# Reading a Nanobody Interface, Mutation by Mutation

The target is an EthD domain-containing protein from Chloroflexota, and the binder is a nanobody, a single antibody domain that reaches its target mainly through three loops, CDR1, CDR2 and CDR3. Residues are numbered sequentially along each chain as shown.

Target sequence: MARISPGAARHMYKMIFGAKRKAGMSRDEFGRYWTTTHADKARKVPGIKRYVINLAPDLSGSGREMAYDGFAEAWFETEEDMRASNRSPELRIVLDDEPNLFDLSTRFSVIVQEHVIIE

Starting nanobody sequence: QVQLQESGGGLVQAGGSLRLSCAASGSTISYYNVGWYRQAPGKEREFVATIFKNGITYYADSVKGRFTISRDNAKNTVYLQMNSLKPEDTAVYYCAVGFFVGYLGPDFFYYWGQGTQVTVSS

The two are predicted to dock like this:
Amino acid sequence: MARISPGAARHMYKMIFGAKRKAGMSRDEFGRYWTTTHADKARKVPGIKRYVINLAPDLSGSGREMAYDGFAEAWFETEEDMRASNRSPELRIVLDDEPNLFDLSTRFSVIVQEHVIIE
Amino acid sequence: QVQLQESGGGLVQAGGSLRLSCAASGSTISYYNVGWYRQAPGKEREFVATIFKNGITYYADSVKGRFTISRDNAKNTVYLQMNSLKPEDTAVYYCAVGFFVGYLGPDFFYYWGQGTQVTVSS
């Protein structure tokens, strides 16, 4: 494995996930399922330093279809913590549950490092 | 939950060809990045080739120019065409799916097939 360079910007890793809710699921059902049933599975995943679920609010008031219904963020202190988390059977349980609430054709996930501009 | 089944392995002479298939069920193959990995006896599982969700392909240096990965969405299947086979290509070949574009390590692949044996005799 290549050595991680010392440097603040590359020390902590963050996963960002996003998707639309699955067809036939209301926003209220989706939010409850994600923040309770799905989140209870996610709580068990090792190596996550911080985990946040972001539900997209209906700011238009129309109930109109949105590009995404929400985003999850997971922080990892080290690259090895992130890799161990990805290898874990607990993550497999979370992934297996995704079809129960997400439209998988819309899902994405990326790994990023934060650059804080305003505290 | 996606399930993967490899097929097409076998015994072949050096210089020969095989085509491996990775058939998906329980989900749509085009939702994923799909990779091929191989493991020879006593060795670590190593990356062979990936086709990303957007269709871009990437190959290990040891197989470039000899192997081609492709996807047939109508058959929900990914193929690995292996030409100019060498004895050092002998391994169990696994297909796997992941979500992160640009990451080729097995840690980023979450559902794996059972493997198919490829044996290349000299």

## The starting design and how it sits

The nanobody rests on a surface built from target helices and a neighboring strand. CDR3 supplies most of the contact. Its Phe100 packs on target Met15, Ser109, Val110 and Ile111, while Phe99 lies against target Leu95 and Arg107. Further along, Phe108 packs on target Met82, Arg83, Asn86 and Ile111, and Tyr103 also meets Ile111. Asp107 forms salt bridges with target Arg83 and Arg87. Tyr110 and Tyr111 reach the helix around target Asn86 to Asp96.

The other regions add smaller contacts: Tyr31 in CDR1 packs on target Leu104 and Ser105, Lys53 in CDR2 hydrogen-bonds to the backbone of target Arg107, and Gln1 at the chain's start packs on target Asp96.

The structures here are computed, and so are the effects on binding, any of which may turn out to be mistaken. Each mutant is compared with the current lead, the best design so far. Try to guess each outcome from the chemistry before reading on.

## CDR3 against the arginine helix

The first mutant is D107T/Y110L/Y111D. In the starting design, Asp107 bridges target Arg83 and Arg87. Tyr110 hydrogen-bonds to target Asn86, packs on Asn86, Leu91 and Leu95, and uses its backbone to hydrogen-bond to Arg92. Tyr111 packs on Arg92 and hydrogen-bonds to Asp96.

The D107T/Y110L/Y111D mutant is classified, by prediction, as strongly affinity-reducing, so the starting design remains the current lead. The model cannot place the three new side chains reliably, which leaves no new contacts to interpret. Losing the charge at position 107 may contribute, but three mutations made together cannot be told apart.

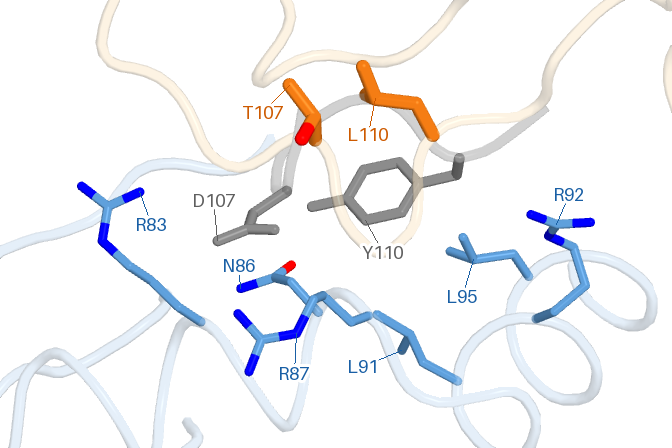
Close-up of D107T and Y110L laid onto the earlier pose, with the old side chains gray, the new ones orange and target residues including Arg83, Arg87, Asn86 and Leu95 blue. Here and below, any dashes link polar atoms that lie close in one sampled model; a bond that most other predictions lack is treated as absent in the text.

The next mutant, D107M, changes only the acid that packs on and bridges target Arg83 and Arg87.

Versus the current lead, the D107M variant is probably the weaker binder, and the lead stays as it is. Met107 still packs on target Arg83 and now touches Asn86, but both salt bridges are gone. Nearby, Phe108 loses its packing on target Met82 and Arg83, while Tyr31 and Val101 gain contacts with the strand side. The likely reason is charge: methionine can fill space beside an arginine but cannot neutralize it.

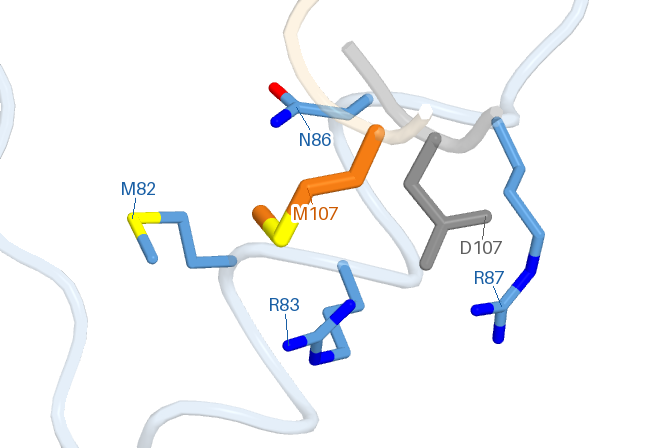
Close-up of D107M beside target Met82, Arg83, Asn86 and Arg87.

## CDR2 and the middle of CDR3

The mutant K53R/V101E joins two loops. Lys53 hydrogen-bonds to the backbone of target Arg107; Val101, in CDR3, has no steady contact with the target.

Predicted binding strength for the K53R/V101E variant seems higher than for the current lead. Both mutations are carried forward. Arg53 keeps the hydrogen bond to the backbone of Arg107, although its positive charge sits close to that residue's own. Glu101 makes no steady contact. Elsewhere, Gln1 gains hydrogen bonds to target Leu95, Asp96 and Glu98. Those new bonds may account for the gain, but which mutation brings them about is unclear.

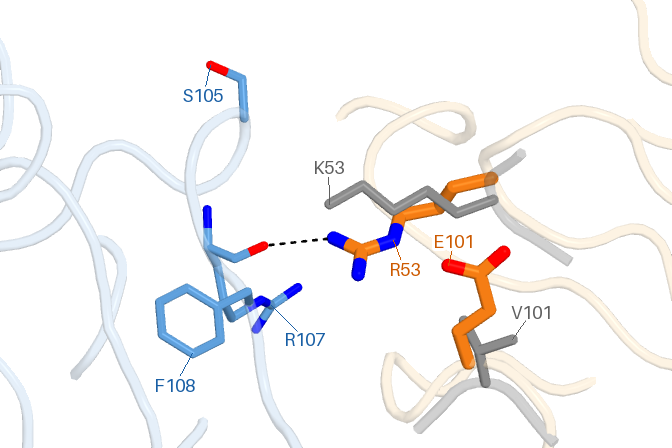
Close-up of K53R and V101E near target Ser105, Arg107 and Phe108.

Next comes Y58K, at a CDR2 position where the tyrosine has no steady target contact.

The Y58K mutant is classified, by prediction, as affinity-enhancing, and it becomes the current lead. Lys58 does not touch the target either. In CDR3, the backbone of the binder's Leu104 gains a hydrogen bond to target Arg83, while Tyr103 loses its packing on Ile111. These mixed changes do not clearly explain the improvement.

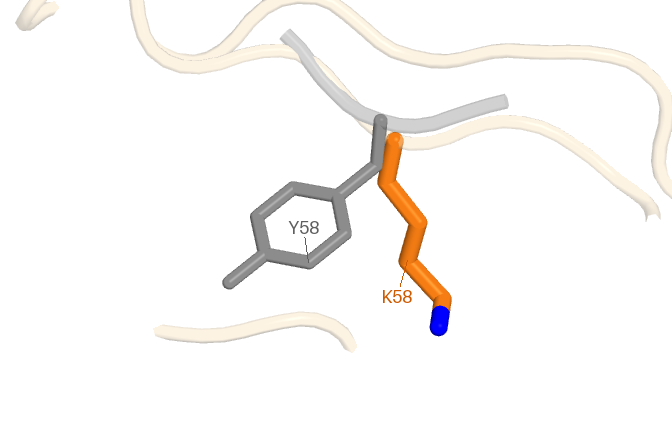
Close-up of Y58K, where no target residue lies close enough to be drawn.

## The far end of CDR3 and the edge of CDR1

The mutant F109Y adds a hydroxyl group to a CDR3 phenylalanine that has no steady contact with the target.

Versus the current lead, the F109Y variant is probably an equally good binder; the lead is unchanged. Tyr109 also has no steady contact, so a small change in polarity here plausibly goes unnoticed by the target.

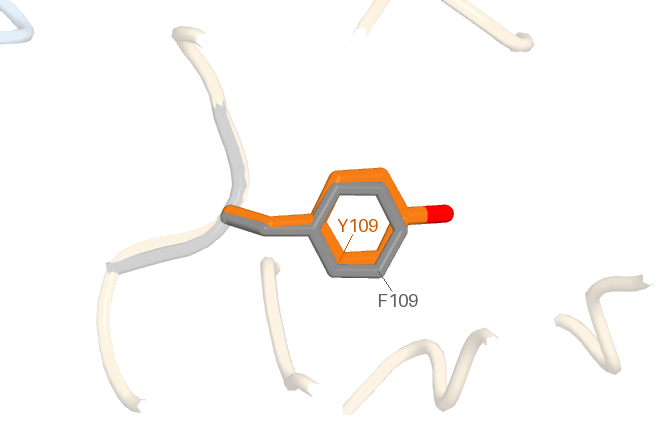
Close-up of F109Y, where no target residue lies close enough to be drawn.

The mutant S27D/D107Y/F108Y spans CDR1 and CDR3. Ser27 only grazes target Leu104. Asp107 holds its salt bridges to Arg83 and Arg87, and Phe108 packs on target Met15, Met82, Arg83, Asn86 and Ile111.

Predicted binding strength for the S27D/D107Y/F108Y variant seems far lower than for the current lead, which is kept. None of the three new side chains has a dependable position in the model. Replacing Asp107 removes a negative charge facing two arginines, a plausible part of the loss, but the mutant does not isolate it.

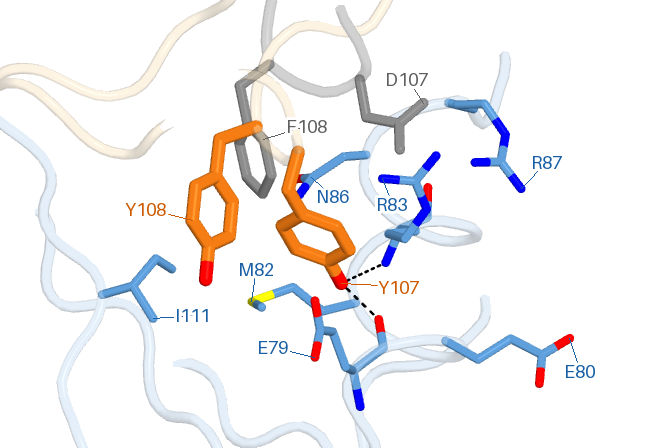
Close-up of D107Y and F108Y near target residues including Met82, Arg83, Asn86, Arg87 and Ile111.

The mutant Y110M acts alone on the tyrosine that hydrogen-bonds to target Asn86, packs on Asn86, Leu91 and Leu95, and makes a backbone hydrogen bond to Arg92.

The Y110M mutant is classified, by prediction, as strongly affinity-reducing, and the lead does not change. Met110 still packs on Asn86 and Leu95, but the hydrogen bonds and the contact with Leu91 disappear. Gln1 also loses hydrogen bonds, including those to target Leu95 and Glu98. A few new contacts from Phe99, Phe100 and Tyr103 do not appear to compensate. Methionine is greasy enough to pack here, but it probably cannot replace a side chain that is both aromatic and polar.

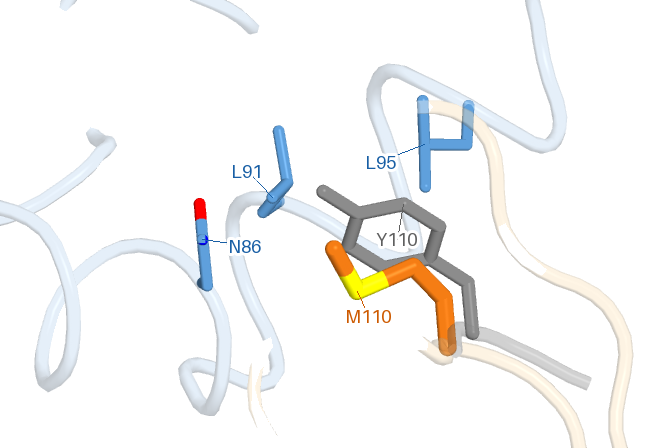
Close-up of Y110M beside target Asn86, Leu91 and Leu95.

## CDR1 and the first half of CDR3

In Y32L, a CDR1 tyrosine that lightly brushes target Leu104 and Arg107 becomes leucine.

Versus the current lead, the Y32L variant is probably a much weaker binder, so Tyr32 stays. Leu32 has no steady contact. Gln1 loses its hydrogen bonds to target Leu95 and Glu98, though it now packs on Asp96, and Tyr103 gains a hydrogen bond to the backbone of Ile111. The slight contact made by Tyr32 itself seems too small to explain so large a drop; the loss of the Gln1 bonds may be part of it.

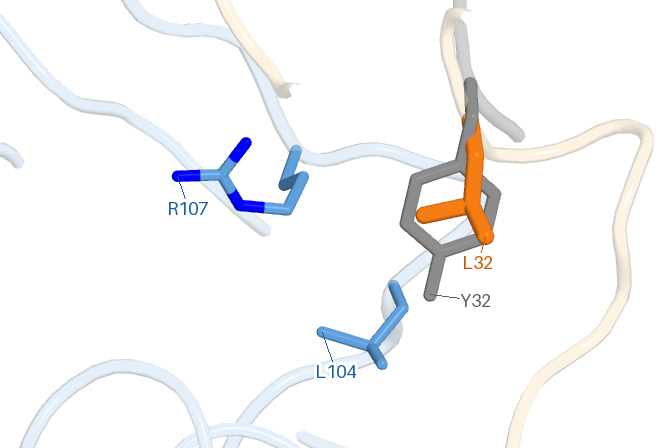
Close-up of Y32L near target Leu104 and Arg107.

The mutant F99N/F100N replaces two neighboring aromatic residues. Phe99 packs on target Leu95, Arg107 and Ser109, and Phe100 on Met15, Ser109, Val110 and Ile111.

Predicted binding strength for the F99N/F100N variant seems far lower than for the current lead, and both phenylalanines are retained. Asn99 makes only glancing contact, while Asn100 hydrogen-bonds to Ser109 but no longer packs on the strand. Gln1 again loses hydrogen bonds, and small gains by Tyr103 and Tyr110 do not seem to offset this. Small polar side chains are probably a poor match for a largely nonpolar patch, though the pair does not show which position matters more.

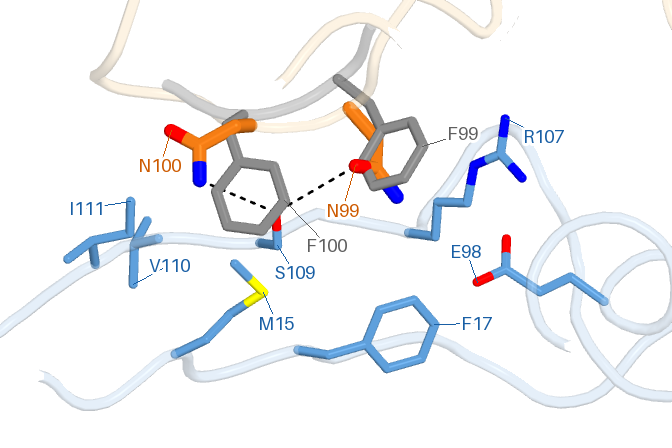
Close-up of F99N and F100N near target residues including Met15, Arg107, Ser109, Val110 and Ile111.

The mutant E101N revisits position 101. In the current lead, Glu101 shares a backbone-to-backbone hydrogen bond with target Ser109 and packs on Val110.

The E101N mutant is classified, by prediction, as affinity-neutral, and Glu101 stays in the lead. Asn101 only skims Ser109 and Val110, while Gln1 picks up packing on target Leu104. The negative charge at 101 therefore seems dispensable.

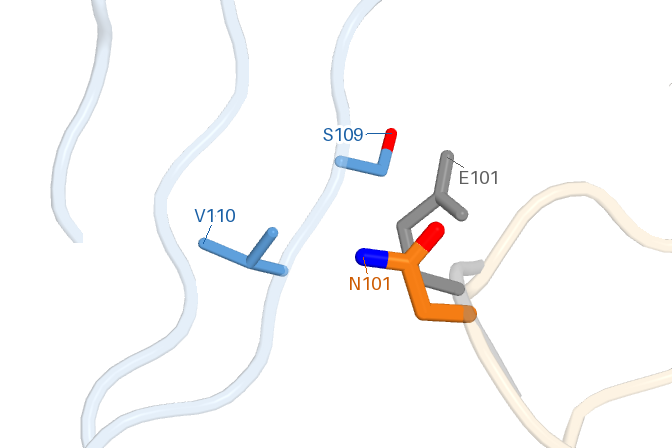
Close-up of E101N beside target Ser109 and Val110.

## Across the three loops

The mutant Y31D/D107S pairs CDR1 with CDR3. Tyr31 packs on target Leu104 and Ser105; Asp107 makes the salt bridges to Arg83 and Arg87.

Versus the current lead, the Y31D/D107S variant is probably a much weaker binder, and neither mutation is kept. The model gives no trustworthy placement for Asp31 or Ser107. One mutation removes an aromatic ring and the other a useful charge; either loss could matter, and the pair cannot separate them.

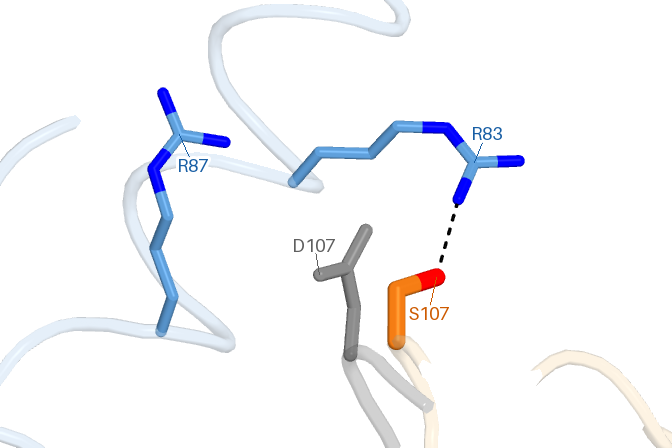
Close-up of D107S near target Arg83 and Arg87.

The mutant N54S/L104V/G105D touches CDR2 and CDR3. Asn54 and Gly105 have no steady target contacts, while the backbone of the binder's Leu104 hydrogen-bonds to target Arg83.

Predicted binding strength for the N54S/L104V/G105D variant seems higher than for the current lead. All three mutations are carried forward. Ser54 and Val104 make no steady contact, but Asp105 forms a salt bridge with target Arg83. Tyr103 regains packing on Ile111, whereas Phe99 and Glu101 each lose a contact with Ser109. The new opposite-charge pairing is a plausible source of the gain, but it arrives with two other mutations.

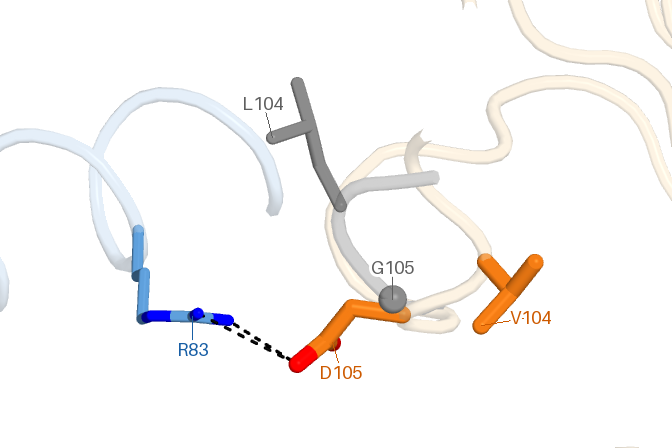
Close-up of L104V and G105D near target Arg83, with the old binder laid onto the new pose.

## The CDR1 ring and the CDR3 tip

The mutant Y31F removes only the hydroxyl from the tyrosine packed on target Leu104 and Ser105.

The Y31F mutant is classified, by prediction, as affinity-neutral, and the lead keeps Tyr31. Phe31 packs on the same two residues, which suggests that the ring matters more here than the hydroxyl.

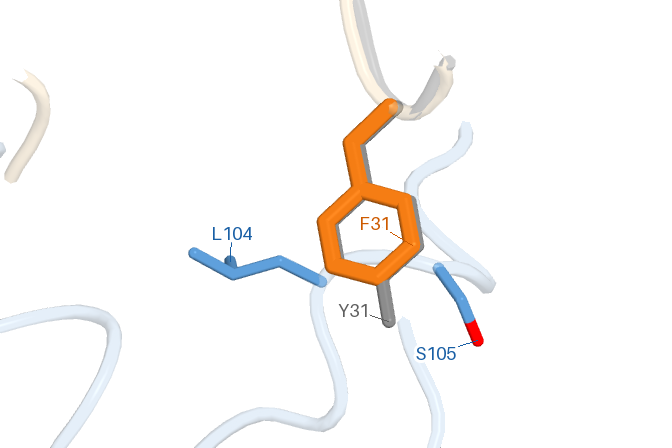
Close-up of Y31F against target Leu104 and Ser105.

The mutant F100I swaps an aromatic side chain for a branched aliphatic one. Phe100 packs on target Met15, Ser109, Val110 and Ile111.

Versus the current lead, the F100I variant is probably an equally good binder; Phe100 remains. Ile100 keeps the packing on Met15, Ser109 and Ile111 but loses Val110, and Phe108 loses its contact with Met15. A bulky nonpolar side chain, aromatic or not, seems sufficient here.

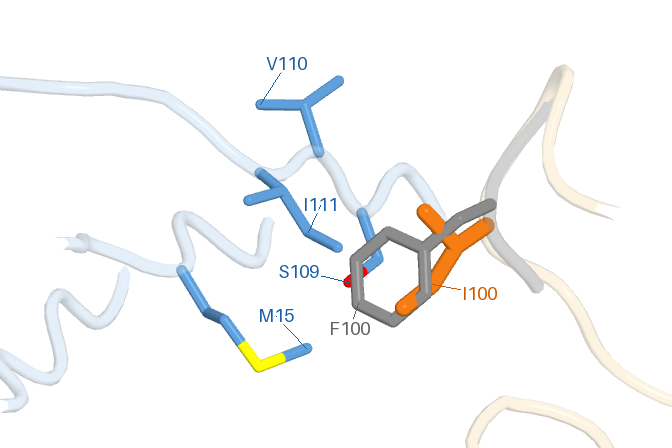
Close-up of F100I against target Met15, Ser109, Val110 and Ile111.

The mutant Y103V/D105E alters two nearby CDR3 residues. Tyr103 packs on target Ile111, and Asp105 bridges Arg83.

Predicted binding strength for the Y103V/D105E variant seems level with that of the current lead, which is left unchanged. Val103 has no steady contact, Glu105 only grazes Arg83, and Phe108 loses Met15. The lost contacts might suggest a decline, so they do not explain the level result.

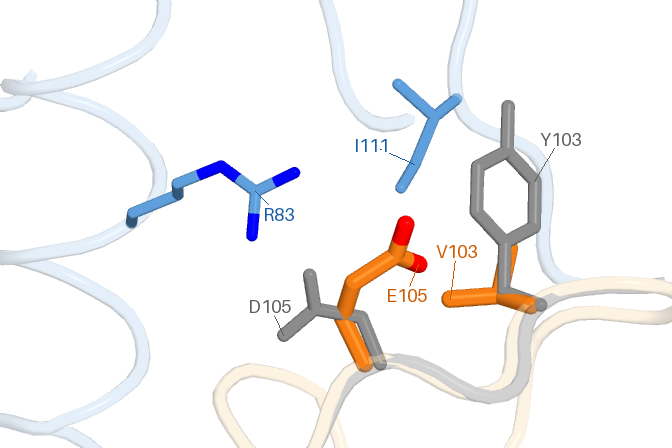
Close-up of Y103V and D105E near target Ile111 and Arg83.

## The whole interface

The best design overall is the lead formed by N54S/L104V/G105D, which also carries K53R, V101E and Y58K. It is predicted to bind far more strongly than the starting design.

Final nanobody sequence: QVQLQESGGGLVQAGGSLRLSCAASGSTISYYNVGWYRQAPGKEREFVATIFRSGITKYADSVKGRFTISRDNAKNTVYLQMNSLKPEDTAVYYCAVGFFEGYVDPDFFYYWGQGTQVTVSS

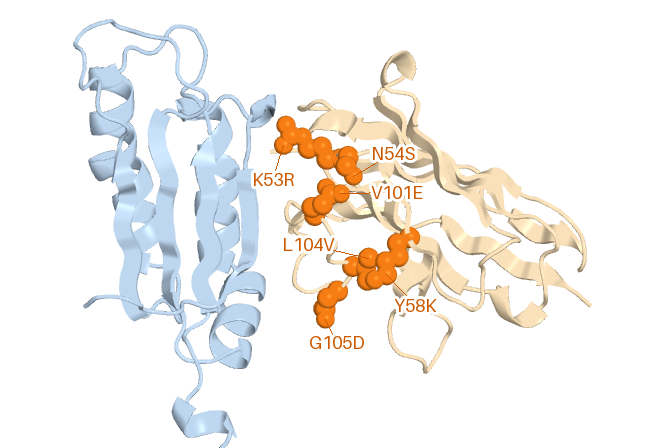
The whole final complex, with the target pale blue, the binder pale orange and the side chains that differ from the start shown as orange spheres.

## What this target wants from a binder

The predictions favor an acid at binder position 107, facing target Arg83 and Arg87. Methionine there is predicted to weaken binding on its own, and the threonine, tyrosine and serine variants all fare badly in combinations. An acid at 105 may help with Arg83, but its value is less certain: Asp105 arrives with other mutations, and Glu105 holds level despite weaker contact.

Position 110 favors tyrosine, which combines packing with hydrogen bonding near target Asn86; methionine alone is predicted to be far worse. Tyr111 and Phe108 also make broad contacts, but their replacements are tested only in groups, so keeping them is the cautious choice.

Against target Met15 and the strand from Ser109 to Ile111, the predictions favor bulky nonpolar side chains. Isoleucine serves as well as phenylalanine at 100, while asparagine at both 99 and 100 is a change to avoid. In CDR1, position 31 suits an aromatic ring, with or without a hydroxyl, and Tyr32 is best left alone even though it barely meets the target. Gln1 deserves protection too: its hydrogen bonds near target Leu95 and Glu98 disappear in several of the weakest variants.

Other positions are more forgiving. Asparagine matches glutamate at 101, and tyrosine matches phenylalanine at 109. Arg53 keeps a useful backbone contact, though its own contribution is not isolated. Lys58 is favored on its own without touching the target, a reminder that contacts alone do not account for every prediction.